# An antibody Fv against a bacterial RNA-binding protein

The target, a bacterial RNA-binding protein: MKHFTLESNMRASIGGAFYPSGYSMVMFPSADDADRIGHRLIENGVSGDEVYLIDAETVLREISPTVSDSDNPLPSAGTDAATVRAYTKLAREGHTGLLVKTKDEAAANQMMELVRTVPYSIAQRYRTLVIEDL

The starting Fv, with its heavy (HC) and light (LC) chains each numbered sequentially: VH: QITLKESGPTLVKPTQTLTLTCTFSGFSPFFDSWDDSWIRQPPGKALEWLALIDWDGDKYNNPSLKSRLTVTKDTSKNQVVLTMTNMDPVDTATYYCARSVSKFVFFYWGQGTLVTVSS VL: DIQMTQSPSSLSTSVGDRVTITCRASQGIGDDLAWYQQKPGKAPKLLIYEADYLRSGVASRFSGSGSGTDFTFTISSLQPEDVATYFCQQEDDDEATFGQGTKLEIK

A model of the two together, with the target as the first chain:
């Protein structure tokens, strides 16, 4: 698995919010569960270069700043911002993220067969124009 | 059920060319970052990696055998083929195909096929 | 070309005992090391990769440790089904190299 660093291709063209198009993002209460699921994905044929383990501190340091504060009188609007705020809340509770490249719905469904074997809080697939709840 | 199956001749004469085919089944079609290798084990001896073809089709050969080895992949048939030229009695071994994601972490192995090289 | 040296070459011990096998690389390989179990007439089975990561479905009595050049494989409490030959393998660089193996038997 790769150490996560936010790259420009993981940000929306407008507004710059975290938007890893072609990936799915899962937030786990347990860092050990996130690590285990990431390794099980690799053992089932997902490239280690396409799986990122993102600890709570990294979410707060690199992902959370991509959106404006929800308490702002004119907050960032749209699903992108709401999703990043959800990840931020979960990271403050100690959740660990797993970011996996999922080229289509079938790949995302196969990922979820493994994810559902442990407790998770949110799972979403980033498509070109829409974030799907998984 | 995930399986890898080696097929090909079990007896080869010196100087002949060995061709082995590995057929994969039971793998999810949705995750396809597989690297495929051939590995051999002479009776009672250590394993020796021979060749790898990665998911992009790039090829890597054991340097000590490089000119003798060709590996090819046919994704439509779920097959990987090893060709090894100029066989010699010292090449007598069990030949395995193996599947990995990080080049040399071999998660899945075939049952192996014994190839004997003799007159 | 990285050489892998295992110790011991063979080992005989009792059910319930702790088993330790070592592997040394001729140059630093970070944590790019795997451990395999091979029973007679069978293909190797991956137990551990990345030096210390237990493969999914492998029993928790197996463990690995080390980095750089010196690596250790441990069976915390030997079971009858653990009779096998064990191999280390470096997974670094552009080739794979295996250790010569350690044959494990029960007294």
């Amino acid at each position: 698995m790769k150490h996560f660093t936010l790259e420009s291709n993981m940000r929306a063209s407008i507004g710059g919010a975290f938007y890893p198009s072609g990936y799915s993002m899962v937030m786990f209460p347990s860092a050990d569960d996130a690590d285990r699921i990431g390794h099980r994905l690799i053992e089932n044929g997902v490239s280690g270069d396409e799986v990122y383990l993102i600890d709570a501190e990294t979410v707060l340091r690199e992902i959370s700043p991509t959106v404006s504060d929800s308490d702002n009188p004119l907050p960032s609007a749209g699903t992108d911002a709401a999703t990043v705020r959800a990840y931020t809340k979960l990271a403050r509770e100690g959740h660990t993220g797993l970011l996996v490249k999922t080229k289509d719905e079938a790949a995302a469904n196969q990922m979820m067969e493994l994810v559902r074997t442990v407790p998770y809080s949110i799972a979403q697939r980033y498509r070109t124009l829409v974030i799907e709840d998984l | 059920q995930i399986t890898l199956k080696e097929s090909g001749p079990t007896l080869v004469k010196p100087t002949q060319t060995l061709t082995l085919t590995c057929t994969f089944s039971g793998f999810s079609p949705f995750f396809d970052s597989w690297d495929d290798s051939w590995i051999r084990q002479p009776p009672g001896k250590a394993l020796e990696w021979l060749a790898l073809i990665d998911w992009d089709g790039d090829k890597y050969n054991n340097p000590s055998l490089k000119s003798r080895l060709t590996v090819t992949k046919d994704t439509s048939k779920n097959q990987v083929v090893l060709t090894m030229t100029n066989m010699d009695p010292v090449d007598t071994a069990t030949y395995y195909c193996a599947r990995s994601v990080s080049k040399f972490v071999f998660f899945y192995w075939g049952q192996g096929t014994l190839v004997t090289v003799s007159s | 070309d990285i050489q892998m040296t295992q110790s011991p070459s063979s080992l005989s011990t009792s059910v319930g005992d702790r088993v330790t096998i070592t592997c040394r690389a001729s140059q630093g390989i970070g944590d790019d090391l795997a451990w395999y179990q091979q029973k007679p007439g069978k293909a190797p089975k991956l137990l551990i990769y990345e030096a210390d990561y237990l493969r999914s479905g492998v029993a928790s009595r197996f463990s690995g440790s080390g980095s750089g050049t010196d690596f250790t494989f441990t069976i915390s409490s030997l079971q009858p089904e653990d009779v096998a030959t064990y191999f280390c393998q470096q997974e670094d660089d552009d080739e794979a190299t295996f250790g010569q193996g350690t044959k494990l038997e029960i007294k």

Every structure and binding outcome here was computed, and nothing was measured.

## The heavy-chain loops and the light-chain framework

The first candidate was HC S33G, and predicted binding dropped sharply. The serine, in CDR-H1, had rested against target S47 and made a backbone hydrogen bond to target G45. With glycine, the complex could not be placed reliably. A looser loop may have been the cost, at least among these neighbouring residues.

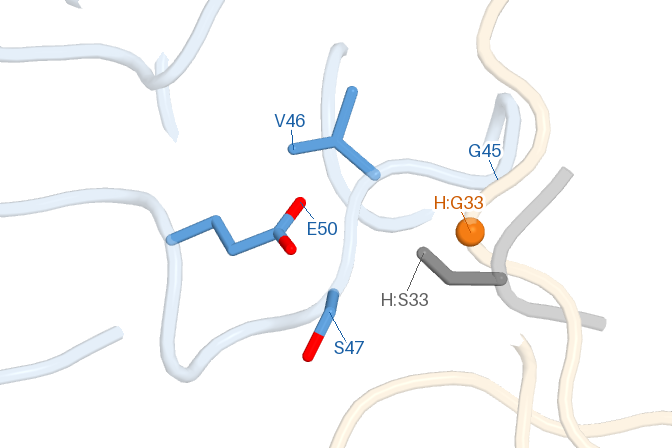
HC S33G, with the old side chain gray, the new residue orange, and target G45, V46, S47 and E50 blue. These views use one predicted model apiece and draw its polar contacts as dashes; only those that persist from model to model count as bonds in the text.

For LC Y49P, predicted affinity declined steeply. This framework tyrosine had lain against H39 and E43 on a target helix, hydrogen bonding to the glutamate. No dependable pose emerged for proline, which offers neither an aromatic ring nor a hydroxyl.

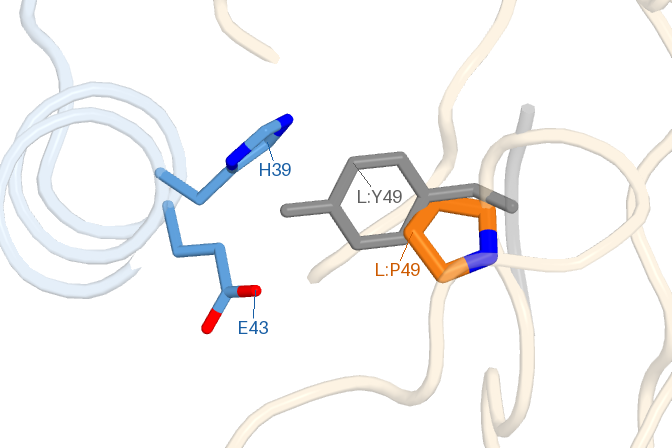
LC Y49P laid onto the earlier pose, beside target H39 and E43.

With HC W34L/LC Y49L, the starting design remained by far the better predicted binder. HC W34 had covered target N44 and G45, just beyond the patch held by LC Y49. Leucines may have been poor substitutes for broad, flat rings, but the pose was uncertain and the two effects could not be separated.

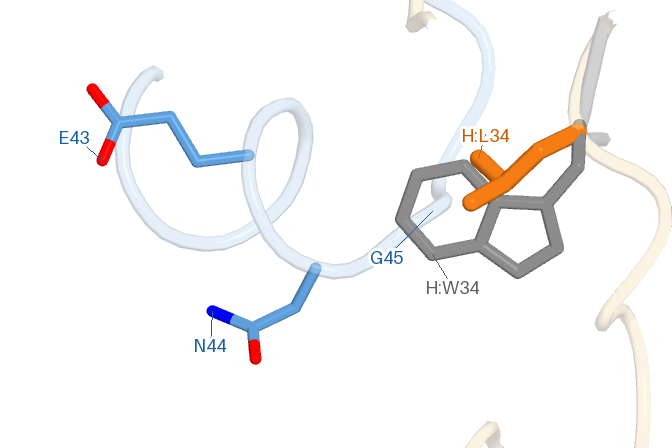
HC W34L laid onto the earlier pose, beside target E43, N44 and G45.

Once the binder acquired HC W55K, the modelled complex was much more stable. This CDR-H2 tryptophan had made no consistent target contact, and the lysine only grazed target S47, so the contacts explained little. Perhaps a flexible, positive side chain suited a target loop that also carries the acidic E50. This became the best design so far.

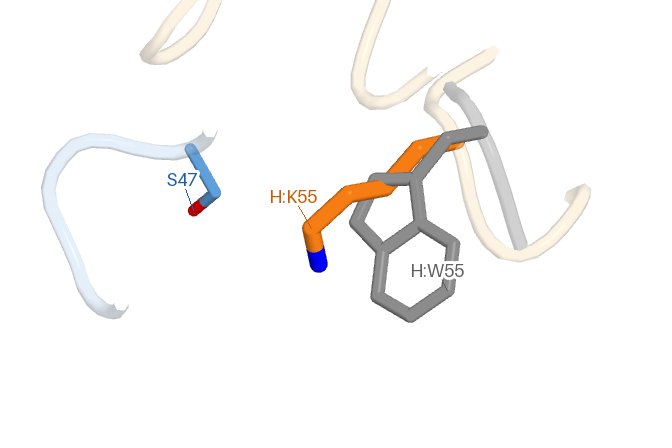
HC W55K beside target S47.

## CDR-L2 and the target's helices

Against the best design so far, HC S102R/LC S56R likely lost on binding by a wide margin. HC S102 had merely brushed target G48, whereas LC S56 had hydrogen bonded to target E43 through both backbone and side chain. Either arginine might have crowded its site, though there was no trustworthy pose to check.

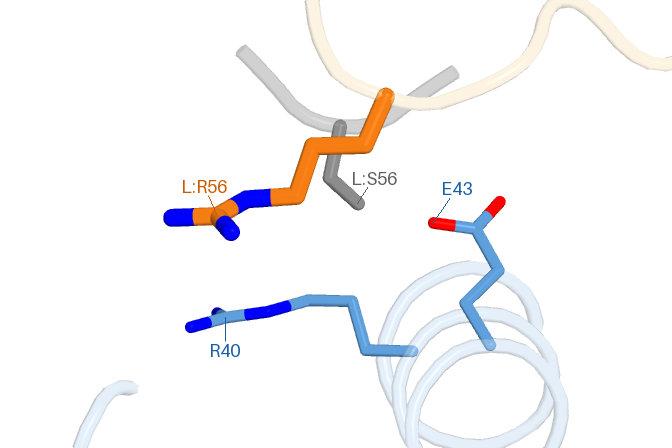
LC S56R near target R40 and E43.

Next came LC Y53S/S56D, and binding fell heavily in the model. LC Y53 had leaned on target H39, and the new aspartate put a negative charge where serine had bonded to target E43. Repulsion was a plausible contributor, but the binding geometry was unresolved.

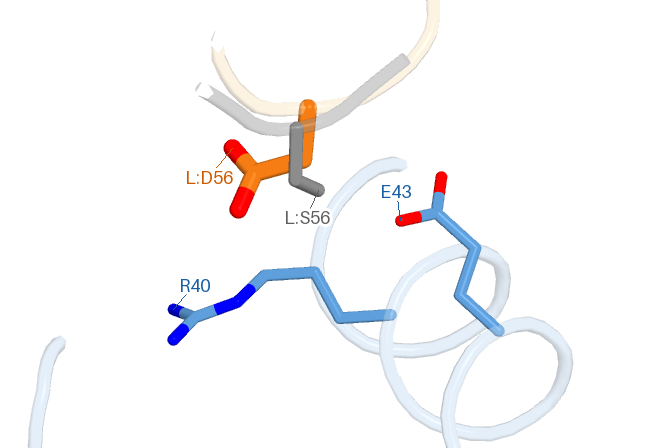
LC S56D near target R40 and E43.

For HC F31T, computed affinity declined greatly. The phenylalanine had nestled between target L41, N44, G45 and V46 on one side and the target helix bearing A107, Q110 and M111 on the other. Threonine, which gave no reliable pose, was probably too short to bridge them.

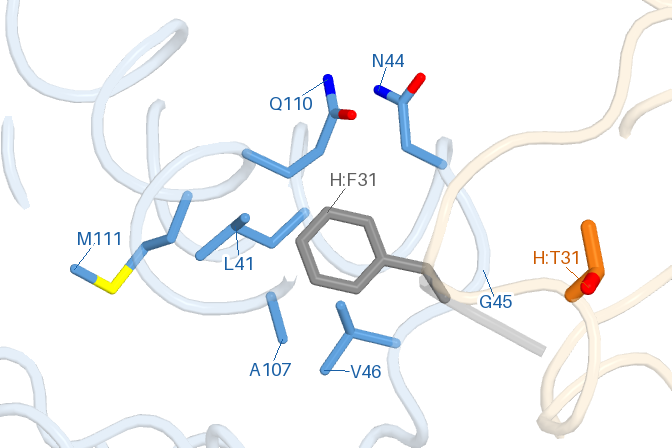
HC F31T laid onto the earlier pose, among target L41, N44, G45, V46, A107, Q110 and M111.

LC Y53S on its own left the best design so far well ahead as a predicted binder. Serine still touched target H39, but LC Y49 no longer packed against target E43, nor HC F31 against target M111. The ring apparently supported more than its own contact, and losing it was costly even without LC S56D.

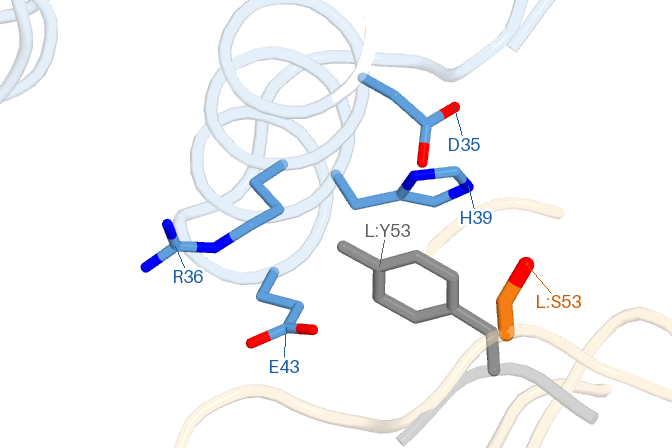
LC Y53S with target D35, R36, H39 and E43.

## CDR-H1 and CDR-H3 around the target's G45 loop

With HC F30V/S33G in place, the complex was predicted to be more stable. Valine kept the phenylalanine's contacts with target A106 and Q110 and added A107. Glycine retained the backbone bond to target G45 but let go of S47. Elsewhere, HC S28 gained a hydrogen bond to target Q110 and HC K55 settled against target S47, while HC F31 lost target M111 and HC Y108 lost its bond to the backbone of target E43.

Both mutations were carried forward. HC S33G had fared badly in the starting design, so its effect seemed to depend on context, perhaps on the smaller HC V30 or on HC K55 taking over at target S47.

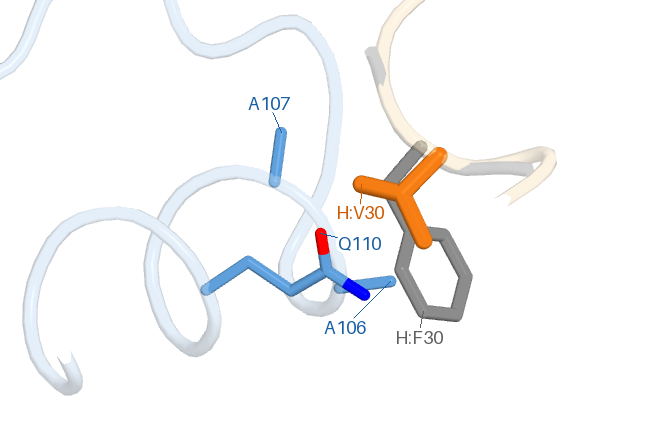
HC F30V against target A106, A107 and Q110.

Set against this new best, HC F31T/Y108K was predicted to lose badly on binding. HC Y108 had only skimmed target E43, while HC F31 was still bridging two parts of the target. No convincing pose was found. The earlier result for HC F31T suggested that it could account for the loss, leaving the lysine's effect unknown.

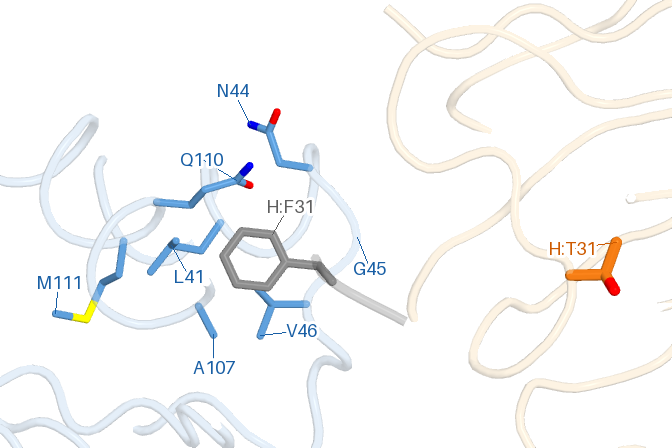
HC F31T laid onto the earlier pose, with target L41, G45, V46, A107 and Q110 among the residues around it.

The next candidate was HC V101T, and predicted binding rose. This CDR-H3 valine had packed against target I42, G45 and S47. Threonine, similar in shape but bearing a hydroxyl, packed against target I42, G45 and V46 and hydrogen bonded to the backbone of I42. Its own backbone also bonded to that of target G48. Nearby, HC K55 formed a salt bridge with target E50, and HC F31 lost touch with target N44. Satisfying the exposed backbone at the end of a helix probably helped, and the mutation was kept.

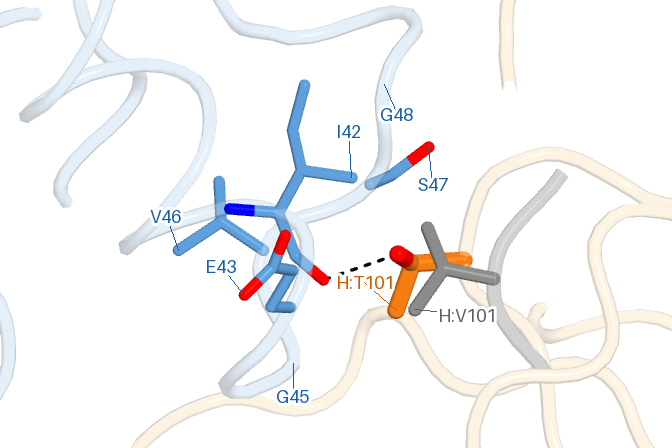
HC V101T beside target I42, G45, V46, S47 and G48.

For HC S28N, predicted affinity held about steady. Asparagine hydrogen bonded to target Q110 just as serine had, while HC F31 slipped off target L41. Either small polar side chain seemed adequate, and serine stayed.

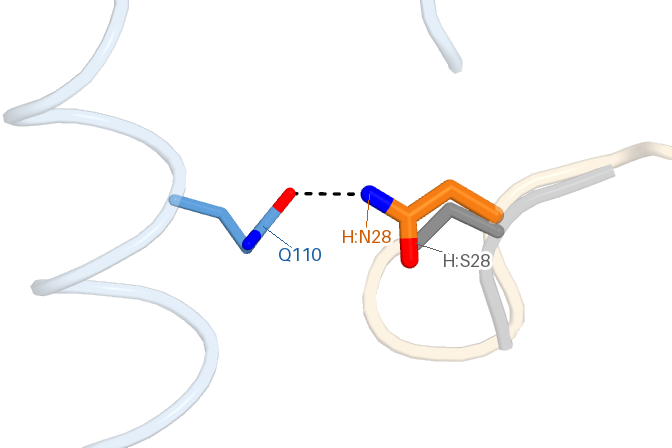
HC S28N beside target Q110.

## Where both chains meet target E43 and N44

Faced with HC W34Q/LC S56W, the best design so far remained much the stronger predicted binder. Glutamine scarcely reached target G45, where tryptophan had covered both N44 and G45. LC W56 lay against target R40 and kept the backbone bond to target E43, but the side-chain bond was gone. HC S28 also lost target Q110. Renewed contacts from HC F31 to target N44 and HC Y108 to target E43 evidently did not compensate.

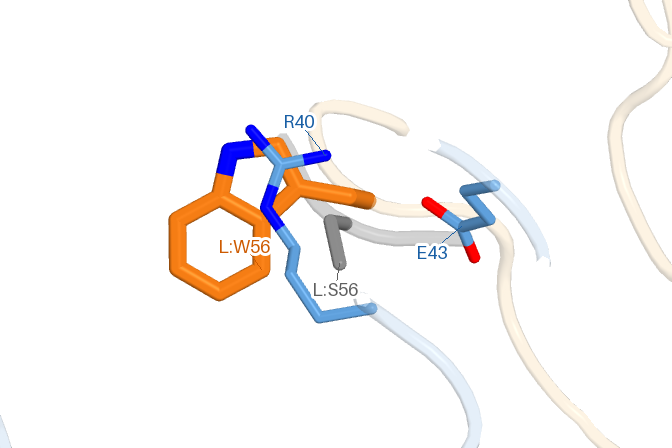
LC S56W with target R40 and E43.

Given HC F31S/LC R55Y, the modelled complex was about as stable as before. Serine gave up most of the ring's packing but still touched target G45, and it hydrogen bonded to target Q110 and the backbone of N44. The tyrosine packed against target E43, which arginine had hardly reached. HC T101 added target S47 and HC Y108 bonded to target E43, while LC S56 lost its backbone bond to that glutamate. The new polar bonds, the tyrosine, or both may have offset the missing phenylalanine. Neither mutation was kept.

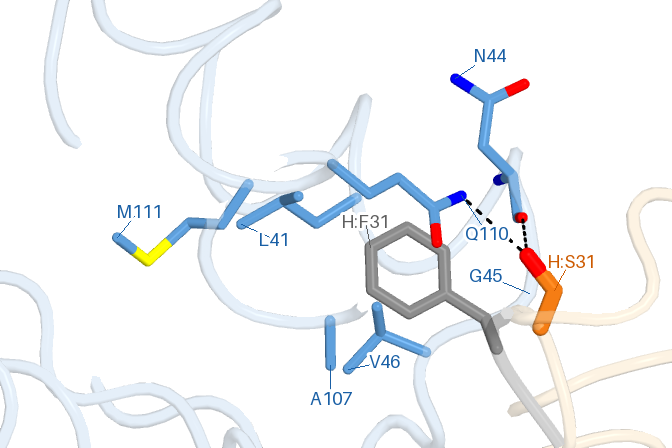
HC F31S among target L41, N44, G45, V46, A107 and Q110.

## Along CDR-H1 and across to CDR-H3

Against the best design so far, HC G33R likely tied on binding. Arginine preserved the backbone bond to target G45, lay along target V46 and S47, and formed a salt bridge with target E50. HC F31 and Y108 gained contacts too, but HC K55 lost its own bridge to that glutamate. One salt bridge had seemingly replaced another, and glycine stayed.

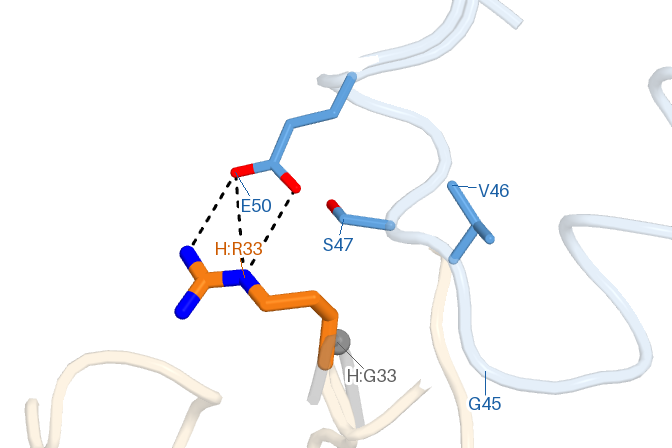
HC G33R with target G45, V46, S47 and E50.

HC W34P/T101V was then tried, and modelled binding dropped steeply. The pair removed both the ring over target N44 and G45 and the hydroxyl that bonded to target I42. Valine had already ranked below threonine, and proline may also have distorted CDR-H1, but no pose was firm enough to tell.

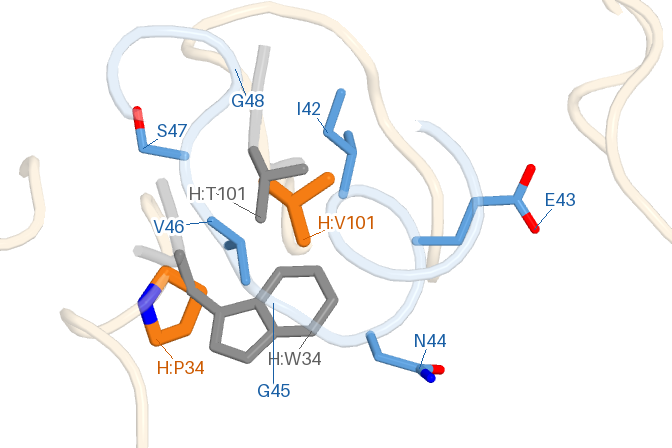
HC W34P/T101V beside target residues I42 through G48.

For HC P29S, computed affinity was essentially unchanged. Proline had made no lasting target contact, and serine only brushed target K103, while HC S28 lost its bond to target Q110. This exchange seemed to matter little and was not carried forward.

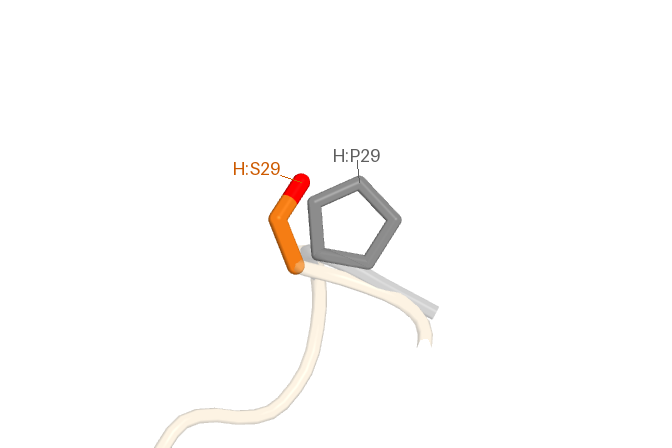
HC P29S, with no target residue close enough to be drawn.

## What the target wants from a binder

The best design overall carried HC F30V/S33G/W55K/V101T and an unchanged light chain. It was predicted to bind far better than the start, with a confidently modelled interface.

Its sequence: VH: QITLKESGPTLVKPTQTLTLTCTFSGFSPVFDGWDDSWIRQPPGKALEWLALIDKDGDKYNNPSLKSRLTVTKDTSKNQVVLTMTNMDPVDTATYYCARSTSKFVFFYWGQGTLVTVSS VL: DIQMTQSPSSLSTSVGDRVTITCRASQGIGDDLAWYQQKPGKAPKLLIYEADYLRSGVASRFSGSGSGTDFTFTISSLQPEDVATYFCQQEDDDEATFGQGTKLEIK

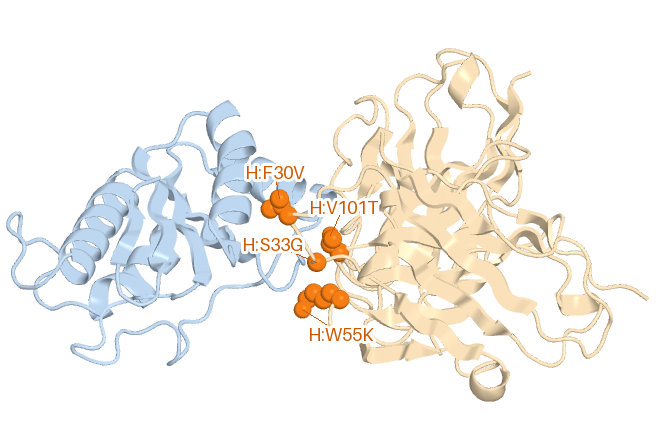
The whole final complex, with the target pale blue, the binder pale orange, and side chains that differ from the start as orange spheres.

The predictions favored a heavy chain that gripped the target from I42 to E50. That meant a small hydroxyl-bearing residue, HC T101, for the exposed backbone, and a flexible positive one, HC K55, near target E50. The aromatic HC F31 and W34 lay around target G45, the compact HC V30 met the target helix at A106 to Q110, and the acidic HC D32, never varied, paired with target K103. In this setting, HC positions 28, 29 and 33 tolerated the alternatives tried.

On the light chain, the predictions favored aromatic LC Y49 and Y53 against target H39, with the small, polar LC S56 bonding to target E43. LC E50 and HC F107 also met this helix but were never mutated.

The predictions disfavored HC F31T, LC Y49P and LC Y53S, each on its own, and HC S33G alone in the starting design. Every candidate that replaced HC W34 or LC S56 also fared much worse, although each carried a second mutation. The safest course in these models was to keep those rings and that serine, and to offer polar partners to the target's loop.